The residue to look at first on this target is a histidine at the mouth of its active site, with a second histidine beside it and a third two positions further on. The target is a bacterial diadenosine tetraphosphate (Ap4A) hydrolase of the HIT family, which is named for its histidine triad motif. The binder is an 89-residue minibinder that lays its first two helices, and the loop between them, over this surface.

Target sequence: MSCEITSGRRTVPGGAVQETRFFHAHQDVAYPIPGQIVVTAKRHFCFLTEMSQAETSEFLPLVQRIRREQERQLGIEHVYYIYNEDTTHHFHLWMVPRYPWMARFGKSIEAVRPALRHAREQMSSEHHLAAVAEAAAKLRESLAREVEGD
Starting binder sequence: GRLPEADMTPEQREERARIRAEQYERLLPLQERMLALLAADDAMPDDYGEVYSLFLQAAFYQERGDDPAEFDRLAERLEAALDREEAAQ

In silico complex, binder last:
């Protein structure tokens, strides 16, 4: 058994960047794109219309704070926001950054799936995972400073 | 906020690390099952949203090691969600 496993250092390449009363925000673990964030509801519900007033009041400010820090800390200029209600799953919102390297896959939403495939197939080296971990750490640190006033 | 590591004794740090390692050992096979579902279908994570969101939540607690009861609850829910998705394959 390697020292990383014994010490608890085996990395899930996502990492929590923020927890609030009603939500978790995480770096995506399936597709190692730095600063790709998933905001996940703690309570189980599937449809946007099921979100409570208290959850709604917290949700949009949280997404806005993450979006600002994606730009400020990571230089992310554009983000796709994705949630599909037509599958059996739990409410969450993808915040998928559009990096310049994605231009080869086209514009708009059609570029997202091939970009995710590229990330899975070509961006899983130690160097790439370290960049993901660094991006998550920058977001975590900056978001922690902003939330303490809530 | 998170408990600062500076506020923990060496014994508390060692216990926390042990808890994280135990939770990692439980979470690893669940992660492998989830990634297999995603790879087999060339899926976006949103295609297995319940599984994926439970995994991320469980991983949050595994990384910290400071709420074993919540980790256990999430891991149990994750196992059940994986069973359902695999049965639907």
């Amino acid at each position: 058994m390697s020292c990383e496993i014994t010490s608890g250092r085996r990395t899930v390449p996502g990492g929590a960047v923020q927890e609030t009363r009603f939500f978790h925000a995480h770096q995506d673990v399936a597709y190692p794109i730095p600063g790709q964030i998933v905001v996940t509801a703690k309570r189980h519900f599937c449809f946007l219309t099921e979100m409570s007033q208290a959850e709604t009041s917290e949700f949009l400010p949280l997404v806005q704070r993450i979006r600002r820090e994606q730009e400020r800390q990571l230089g992310i200029e554009h983000v796709y926001y994705i949630y599909n209600e037509d599958t059996t799953h739990h409410f969450h919102l993808w915040m998928v950054p559009r990096y310049p390297w994605m231009a080869r896959f086209g514009k708009s939403i059609e570029a997202v799936r091939p970009a995710l495939r590229h990330a899975r197939e070509q961006m899983s080296s130690e160097h790439h995972l370290a960049a993901v971990a660094e991006a998550a750490a920058k977001l975590r640190e900056s978001l922690a400073r902003e939330v303490e006033g809530d | 906020g998170r408990l600062p590591e500076a506020d923990m004794t060496p014994e508390q740090r060692e216990e926390r690390a042990r808890i994280r390692a135990e939770q990692y050992e439980r979470l690893l096979p669940l992660q492998e099952r989830m990634l297999a579902l995603l790879a087999a279908d060339d899926a976006m994570p949103d295609d297995y949203g319940e599984v994926y969101s439970l995994f991320l939540q469980a991983a949050f607690y595994q990384e910290r090691g400071d709420d074993p009861a919540e980790f256990d609850r999430l891991a149990e829910r994750l196992e059940a969600a994986l069973d359902r998705e695999e049965a639907a394959q």

That histidine is the target's His90, flanked by His89 and His92. Around it lie the aromatic faces of Tyr31 and Trp94, a positively charged helix carrying Arg113, Arg117 and Arg120, and a few small nonpolar residues such as Val29 and Val38. Every structure described here is a model, and the direction of each binding change is a computational prediction that no measurement has confirmed. The starting design is the current lead until another replaces it.

### Leucine 56 to isoleucine

The mutation is p.Leu56Ile, in the binder's helix 2. Leu56 packs against the target's His26 and Val38, and its backbone hydrogen-bonds to His26. With p.Leu56Ile in place, the binder is predicted to roughly match the current lead, which stays the starting design. Ile56 still packs on His26 but loses Val38 and the backbone bond, and the binder's Tyr52 no longer packs on Ala30. The two side chains are alike in size and greasiness, which probably explains the small effect.

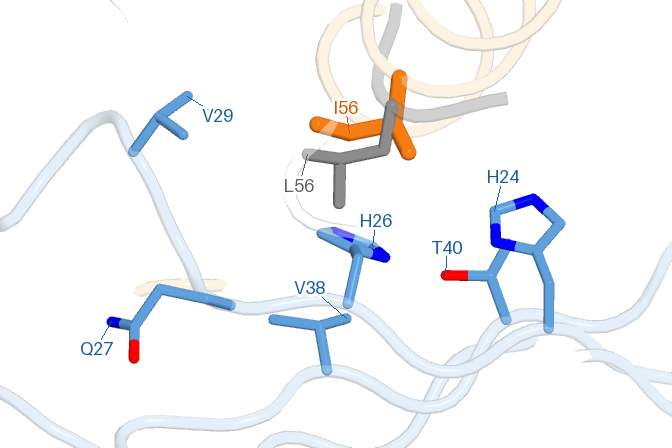
Close-up of p.Leu56Ile, with the old side chain in gray, the new one in orange and the target's His24, His26, Gln27, Val29, Val38 and Thr40 in blue. Dashes in these pictures mark polar contacts in a single prediction; the text follows the consensus of the predictions, so the two can differ.

### Aspartate 47 to glycine, tyrosine 52 to phenylalanine

This design carries p.Asp47Gly, in the loop, and p.Tyr52Phe, in helix 2. Asp47 forms a salt bridge with the target's Arg113. Tyr52 hydrogen-bonds to Asp28 and to the backbone of Val29, and packs on Ala30 and Trp94. On this prediction, the pair would make binding weaker, and the starting design is kept. The model gives no reliable placement for either new residue. Glycine has no charge to offer Arg113 and phenylalanine has no hydroxyl, so lost polar contacts are a likely cause, but the two mutations cannot be separated.

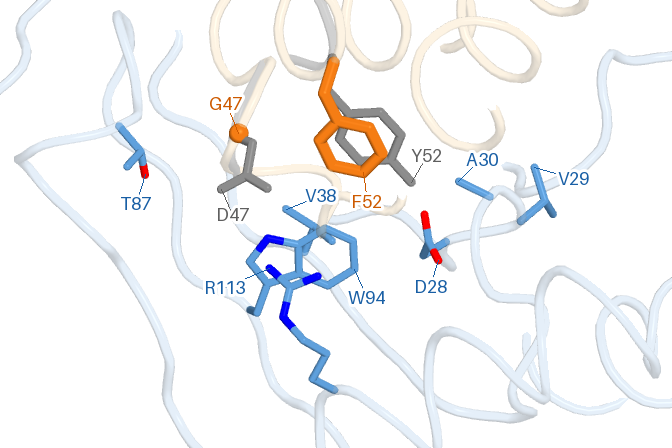
Close-up of p.Tyr52Phe and p.Asp47Gly, with the target's Asp28, Val29, Ala30, Val38, Thr87, Trp94 and Arg113.

### Leucine 38 to isoleucine

The mutation is p.Leu38Ile, in helix 1. Leu38 sits at the margin of the interface, only grazing the target's Ala30 and Arg120. There is reason to expect that p.Leu38Ile makes binding to the target neither stronger nor weaker to any real degree, so the current lead is unchanged. Ile38 makes a similarly slight contact, now with Tyr31, while the binder's Tyr52 gives up its packing on Ala30. One marginal nonpolar contact has probably been swapped for another.

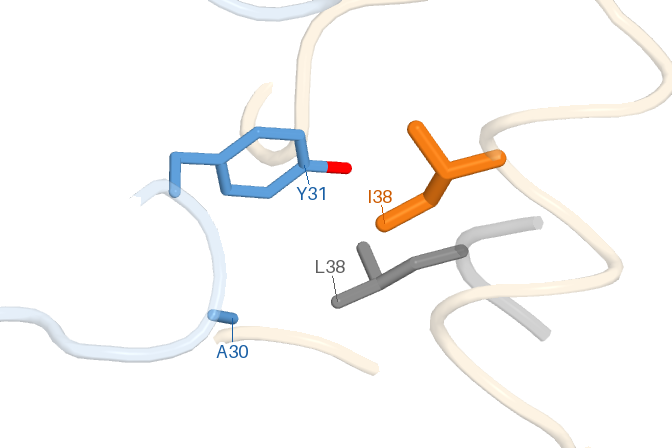
Close-up of p.Leu38Ile, with the target's Ala30 and Tyr31.

### Glutamine 31 to aspartate, arginine 77 to tyrosine

Here p.Gln31Asp, in helix 1, comes with p.Arg77Tyr, in helix 3. Both old residues are peripheral: Gln31 lightly touches the target's Pro13, and Arg77 lightly touches His44. With both mutations in place, the binder is predicted to underperform the current lead, which remains the starting design. Neither new side chain can be placed with confidence. Since the old contacts were so slight, they do not explain the loss, and it cannot be assigned to one mutation.

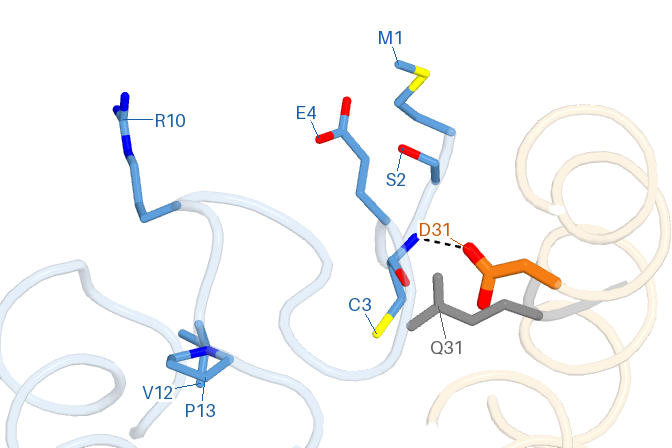
Close-up of p.Gln31Asp, with the target's Met1, Ser2, Cys3, Glu4, Arg10, Val12 and Pro13.

### Serine 53 to histidine

The mutation is p.Ser53His, in helix 2, where Ser53 packs on the target's His90. On this prediction, p.Ser53His would make binding no different, within the resolution of the ranking, and the starting design stays in front. His53 keeps the packing on His90, adds a hydrogen bond to it, and reaches Thr40 as well. The larger, polar ring evidently fits here, yet the extra contacts bring no predicted gain, and the model does not show why.

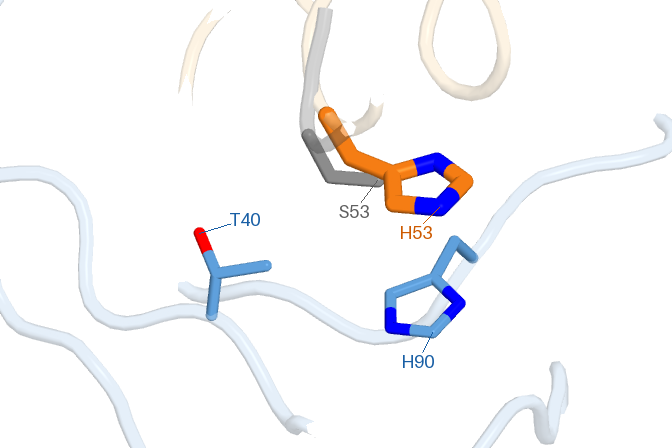
Close-up of p.Ser53His, with the target's Thr40 and His90.

### Glutamine 31 to asparagine, proline 45 to glutamine

This design pairs p.Gln31Asn, in helix 1, with p.Pro45Gln, in the loop. Gln31 has only its light touch on the target's Pro13, while Pro45 packs on Tyr31 and Trp94. There is reason to expect that the pair makes binding to the target neither stronger nor weaker, near enough, and the starting design carries on. Asn31 finds no lasting partner, and Gln45 keeps Trp94 but drops Tyr31. The binder's Met44 now packs on Tyr31 and Arg117, and Tyr52 on Asp28, which may offset what is lost.

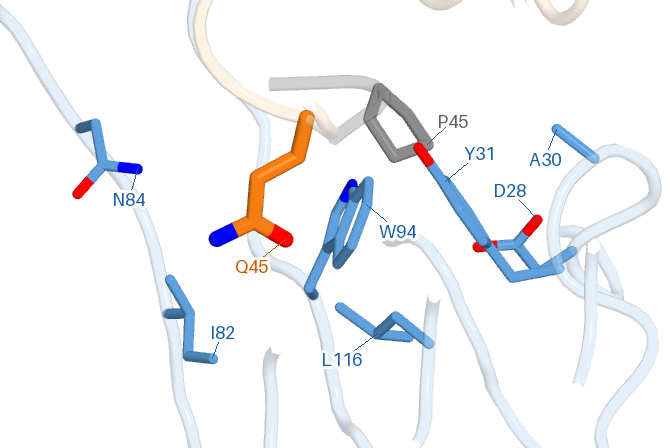
Close-up of p.Pro45Gln, with the target's Asp28, Ala30, Tyr31, Ile82, Asn84, Trp94 and Leu116.

### Proline 45 to methionine

The mutation is p.Pro45Met, at the same loop position, where Pro45 packs on the target's Tyr31 and Trp94. With p.Pro45Met in place, the binder is expected to match the current lead closely, so the starting design is retained. Met45 packs on Ala30, Tyr31 and Trp94, and its backbone hydrogen-bonds to Tyr31. Elsewhere the binder's Gln62 bonds to the backbone of Arg10 and Glu63 packs on Thr11, but Tyr52 loses Ala30 and Trp94. Gains and losses plausibly cancel.

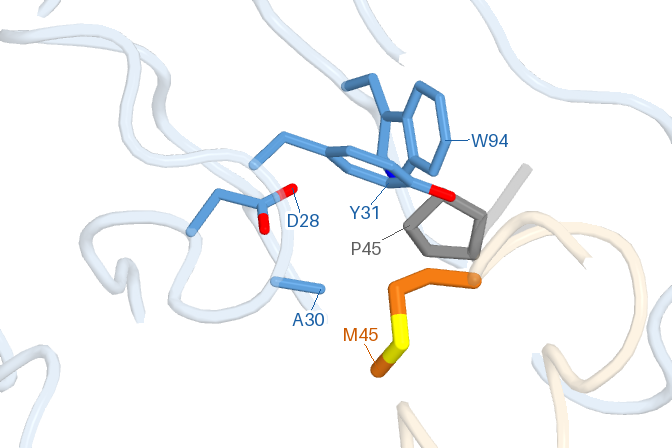
Close-up of p.Pro45Met, with the target's Asp28, Ala30, Tyr31 and Trp94.

### Proline 45 to leucine, arginine 64 to lysine

Now p.Pro45Leu, in the loop, is combined with p.Arg64Lys, in helix 2. Pro45 has the same packing on the target's Tyr31 and Trp94, and Arg64 just reaches Glu19. On this prediction, the two together would make binding about the same, and the starting design is still the one carried forward. Leu45 keeps both aromatic contacts and adds a backbone hydrogen bond to Tyr31, Lys64 stays lightly in touch with Glu19, and the binder's Asp46 gains a salt bridge with Arg113. Both replacements keep the general character of the old side chain, nonpolar in one case and positive in the other, which fits a flat result.

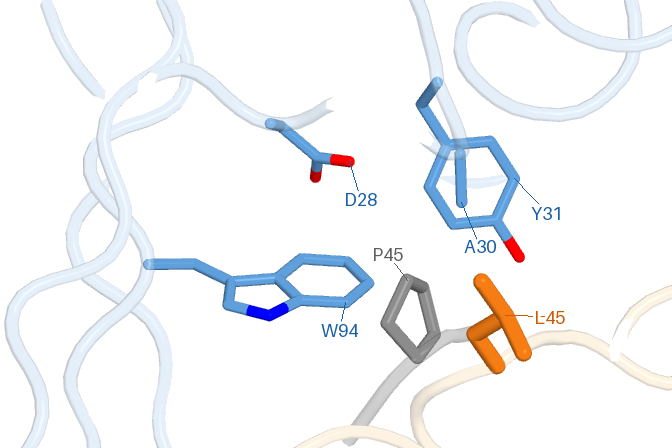
Close-up of p.Pro45Leu, with the target's Asp28, Ala30, Tyr31 and Trp94.

### Glutamine 31 to arginine, serine 53 to histidine

This design joins p.Gln31Arg, in helix 1, to p.Ser53His, in helix 2. As before, Gln31 brushes the target's Pro13 and Ser53 packs on His90. There is reason to expect that the pair makes binding to the target much stronger, and this design becomes the current lead. Arg31 packs on Val12 and Pro13 and its side chain hydrogen-bonds to the backbone of Val29. His53 packs on His90 and His92 and hydrogen-bonds to His92. The binder also shifts on the surface: Leu38 now packs on Tyr31, Gln62 bonds to the backbone of Arg10 and Glu63 packs on Thr11, while Leu56 loses its backbone bond to His26. Since p.Ser53His alone changed little, the long, polar arginine probably matters, by itself or together with His53.

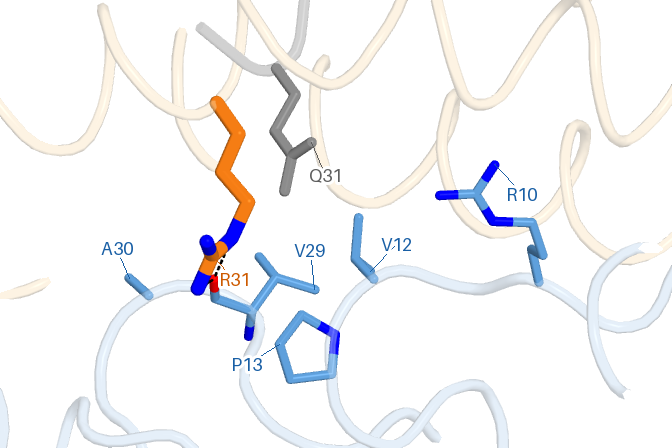
Close-up of p.Gln31Arg, with the target's Arg10, Val12, Pro13, Val29 and Ala30.

### Glutamine 62 to isoleucine

The mutation is p.Gln62Ile, in helix 2 of the new lead, where the side chain of Gln62 hydrogen-bonds to the backbone of the target's Arg10. With p.Gln62Ile in place, the binder is predicted to underperform the current lead by a wide margin, so the lead with Arg31 and His53 stands. Ile62 packs on Val12 instead. The binder's Tyr24 gains Pro13 and Tyr52 gains Val38, but Tyr52 loses Val29, Phe55 loses Val12 and Glu63 loses Gly15. Isoleucine cannot make the side-chain hydrogen bond, a likely part of the cost.

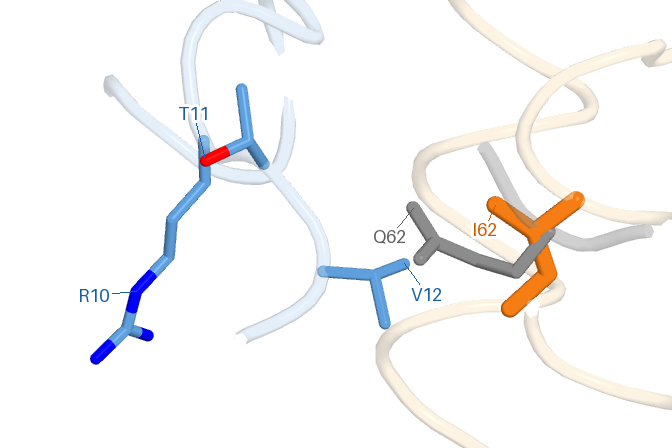
Close-up of p.Gln62Ile, with the target's Arg10, Thr11 and Val12.

### Aspartate 46 to lysine, glutamate 50 to tyrosine

This design has p.Asp46Lys, in the loop, and p.Glu50Tyr, at helix 2. Asp46 packs on the target's Asn84 and hydrogen-bonds to its side chain and backbone, and also to His92 and Trp94. Glu50 packs on His89. On this prediction, the two together would make binding weaker, and the current lead is unchanged. Lys46 only skims Thr87, Thr88 and Trp94, whereas Tyr50 packs on His44, His89 and His90. The binder's Tyr24 and Leu27 gain Val12 and Tyr52 bonds to the backbone of Val29, but Arg31 loses its own bond there, Leu38 leaves Tyr31 and Tyr52 leaves Trp94. The loss of Asp46's hydrogen bonds is the likeliest culprit, though the mutations were not tested apart.

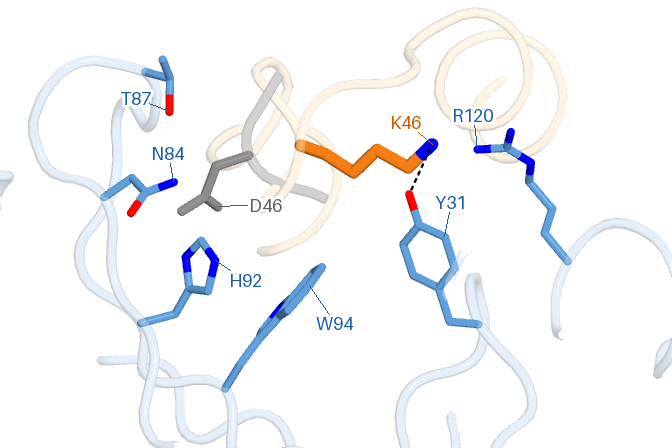
Close-up of p.Asp46Lys, with the target's Tyr31, Asn84, Thr87, His92, Trp94 and Arg120.

### Histidine 53 to glutamine

The mutation is p.His53Gln, in helix 2. In the lead, His53 packs on the target's His90 and His92 and hydrogen-bonds to His92. There is reason to expect that p.His53Gln makes binding to the target far weaker, and the lead keeps His53. Gln53 still packs on both histidines and bonds to Thr40 in place of His92. The binder's Tyr24 gains Val12 and Ala43 a backbone bond to Arg120, but Asp42 comes near the like-charged Glu121, Tyr52 loses Val29 and Glu63 loses its bond to His26. These modest shifts do not account for so large a predicted drop.

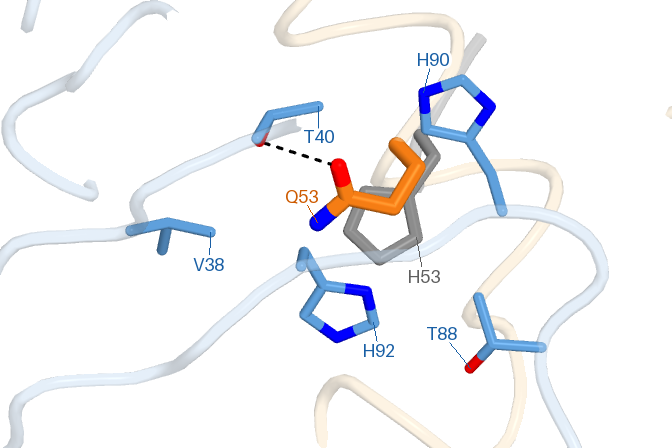
Close-up of p.His53Gln, with the target's Val38, Thr40, Thr88, His90 and His92.

### Leucine 38 to alanine

The mutation is p.Leu38Ala, in helix 1, where Leu38 now packs on the target's Tyr31. With p.Leu38Ala in place, the binder is predicted to fall far short of the current lead, which is kept. Ala38 only grazes Arg120. The binder's Tyr24 gains Val12, Pro45 gains Ala30 and Glu63 forms a salt bridge with Arg140, while Asp42 leaves Arg117, Tyr52 leaves Ala30 and Glu63 loses its bond to His26. Alanine is probably too small to cover Tyr31.

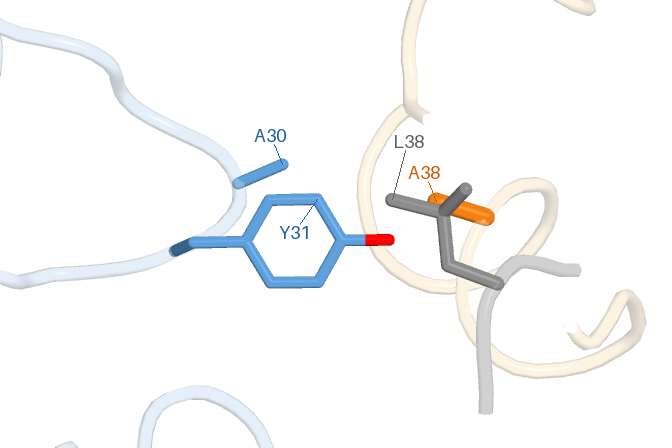
Close-up of p.Leu38Ala, with the target's Ala30 and Tyr31.

### Glutamate 63 to phenylalanine

The mutation is p.Glu63Phe, in helix 2. Glu63 packs on the target's Thr11, Gly15 and His26, and hydrogen-bonds to His26 and to the backbone of Ala16. On this prediction, p.Glu63Phe would make binding stronger, and this design, with Arg31, His53 and Phe63, becomes the current lead. Phe63 packs on Arg9, Thr11, Ala16 and Arg140, and its backbone hydrogen-bonds to Arg9. The binder's Arg20 now packs on Arg9, Leu27 on Val12 and Tyr48 on Thr40, at the cost of Asp42's packing on Arg117 and Asp46's bond to His92. A broad aromatic ring against two arginine side chains is a reasonable explanation.

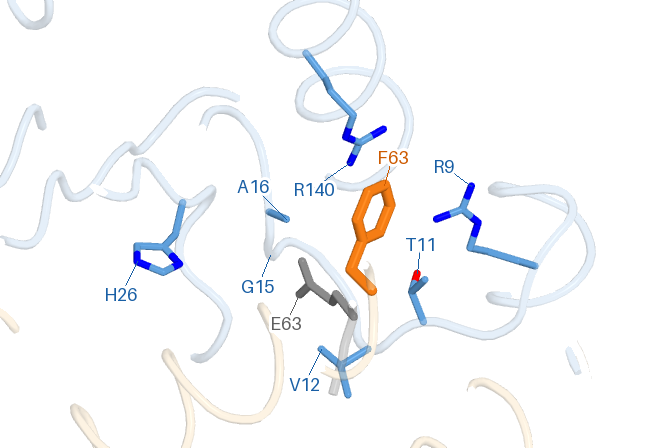
Close-up of p.Glu63Phe, with the target's Arg9, Thr11, Val12, Gly15, Ala16, His26 and Arg140.

### Arginine 64 to serine

The mutation is p.Arg64Ser, next door in helix 2, where Arg64 forms a salt bridge with the target's Glu19. There is reason to expect that p.Arg64Ser makes binding to the target much weaker, and the lead retains Arg64. Ser64 holds no lasting contact, and the binder's Arg31 loses Val12, Tyr48 loses Thr40 and Phe60 loses Gln18. Serine is short and uncharged, so Glu19 is probably left without its partner.

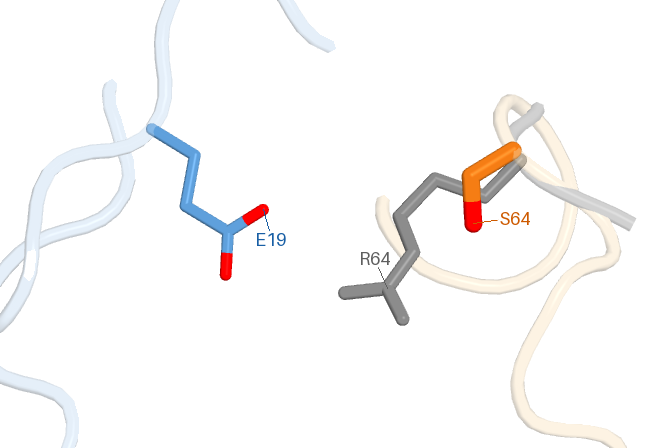
Close-up of p.Arg64Ser, with the target's Glu19.

### Glutamate 5 to methionine, phenylalanine 60 to tyrosine

This design combines p.Glu5Met, in the loop before helix 1, with p.Phe60Tyr, in helix 2. Glu5 forms a salt bridge with the target's Arg9, and Phe60 packs on Ala16, Gln18, Glu19, His24 and His26. With both in place, the binder is predicted to underperform the current lead heavily, and that lead is kept. Met5 has no stable partner. Tyr60 hydrogen-bonds to Glu19 but gives up Gln18 and His24. The binder's Asp46 regains His92, while Arg20 moves off Arg9 and Glu25 loses its salt bridge with Arg10. Losing negative charge near the target's arginines may be to blame, though Tyr60 could share in it.

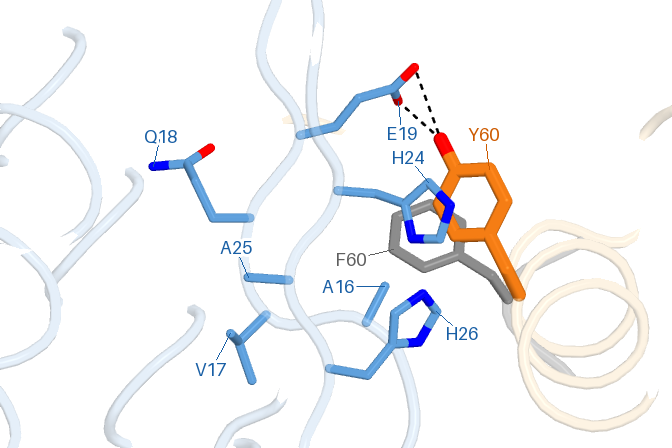
Close-up of p.Phe60Tyr, with the target's Ala16, Val17, Gln18, Glu19, His24, Ala25 and His26.

### Aspartate 46 to leucine, phenylalanine 63 to leucine

The mutations are p.Asp46Leu, in the loop, and p.Phe63Leu, in helix 2. Asp46 hydrogen-bonds to the target's Asn84 and, through its backbone, to Thr87. Phe63 packs on Arg9, Thr11, Ala16 and Arg140, with its backbone bond to Arg9. On this prediction, the pair would make binding far weaker, and the current lead is not replaced. Neither leucine has a dependable position in the model. Leucine offers no side-chain hydrogen bond at 46 and no aromatic ring at 63, so either loss could contribute.

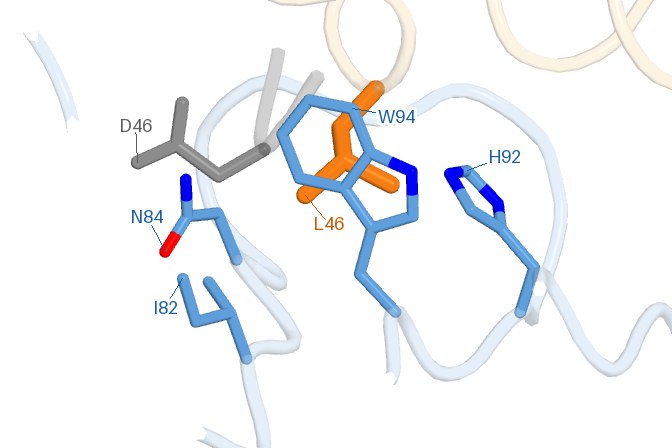
Close-up of p.Asp46Leu, with the target's Ile82, Asn84, His92 and Trp94.

### The final design and what this target wants

The best design overall is the lead carrying p.Gln31Arg, p.Ser53His and p.Glu63Phe, predicted to bind far more strongly than the starting design.

Final binder sequence: GRLPEADMTPEQREERARIRAEQYERLLPLRERMLALLAADDAMPDDYGEVYHLFLQAAFYQFRGDDPAEFDRLAERLEAALDREEAAQ

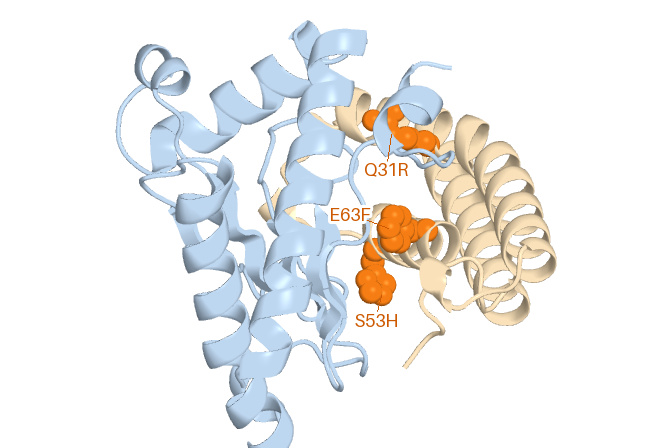
The whole final complex, with the target in pale blue, the binder in pale orange and the side chains that differ from the start as orange spheres.

The predictions favor a binder that matches each patch of this surface in kind. Near Val12, Pro13 and the backbone of Val29, position 31 does best with a long arginine; asparagine and aspartate, each tried alongside another mutation, brought no gain. Facing the histidines, position 53 favors histidine over glutamine once Arg31 is present, although serine and histidine ranked alike before that.

Along helix 2, position 62 wants a polar side chain that can bond to the backbone of Arg10, and position 63 favors phenylalanine over glutamate beside Arg9 and Arg140. Position 64 should stay positive opposite Glu19: serine is costly, while lysine, tested with a second mutation, was tolerated in the starting design. Position 38 needs nonpolar bulk near Tyr31, with isoleucine tolerated early and alanine poor later.

The loop seems to want aspartate at 46, since both designs that replaced it ranked lower, though each carried another mutation. The same caution applies to keeping Asp47 with Tyr52, and Glu5 with Phe60. Positions 45 and 56 look more forgiving of the substitutions tried, all of them in the starting design. What the predictions advise against is trimming side chains that cover Tyr31, removing charges that face an opposite charge, and putting greasy residues where a polar one holds a hydrogen bond.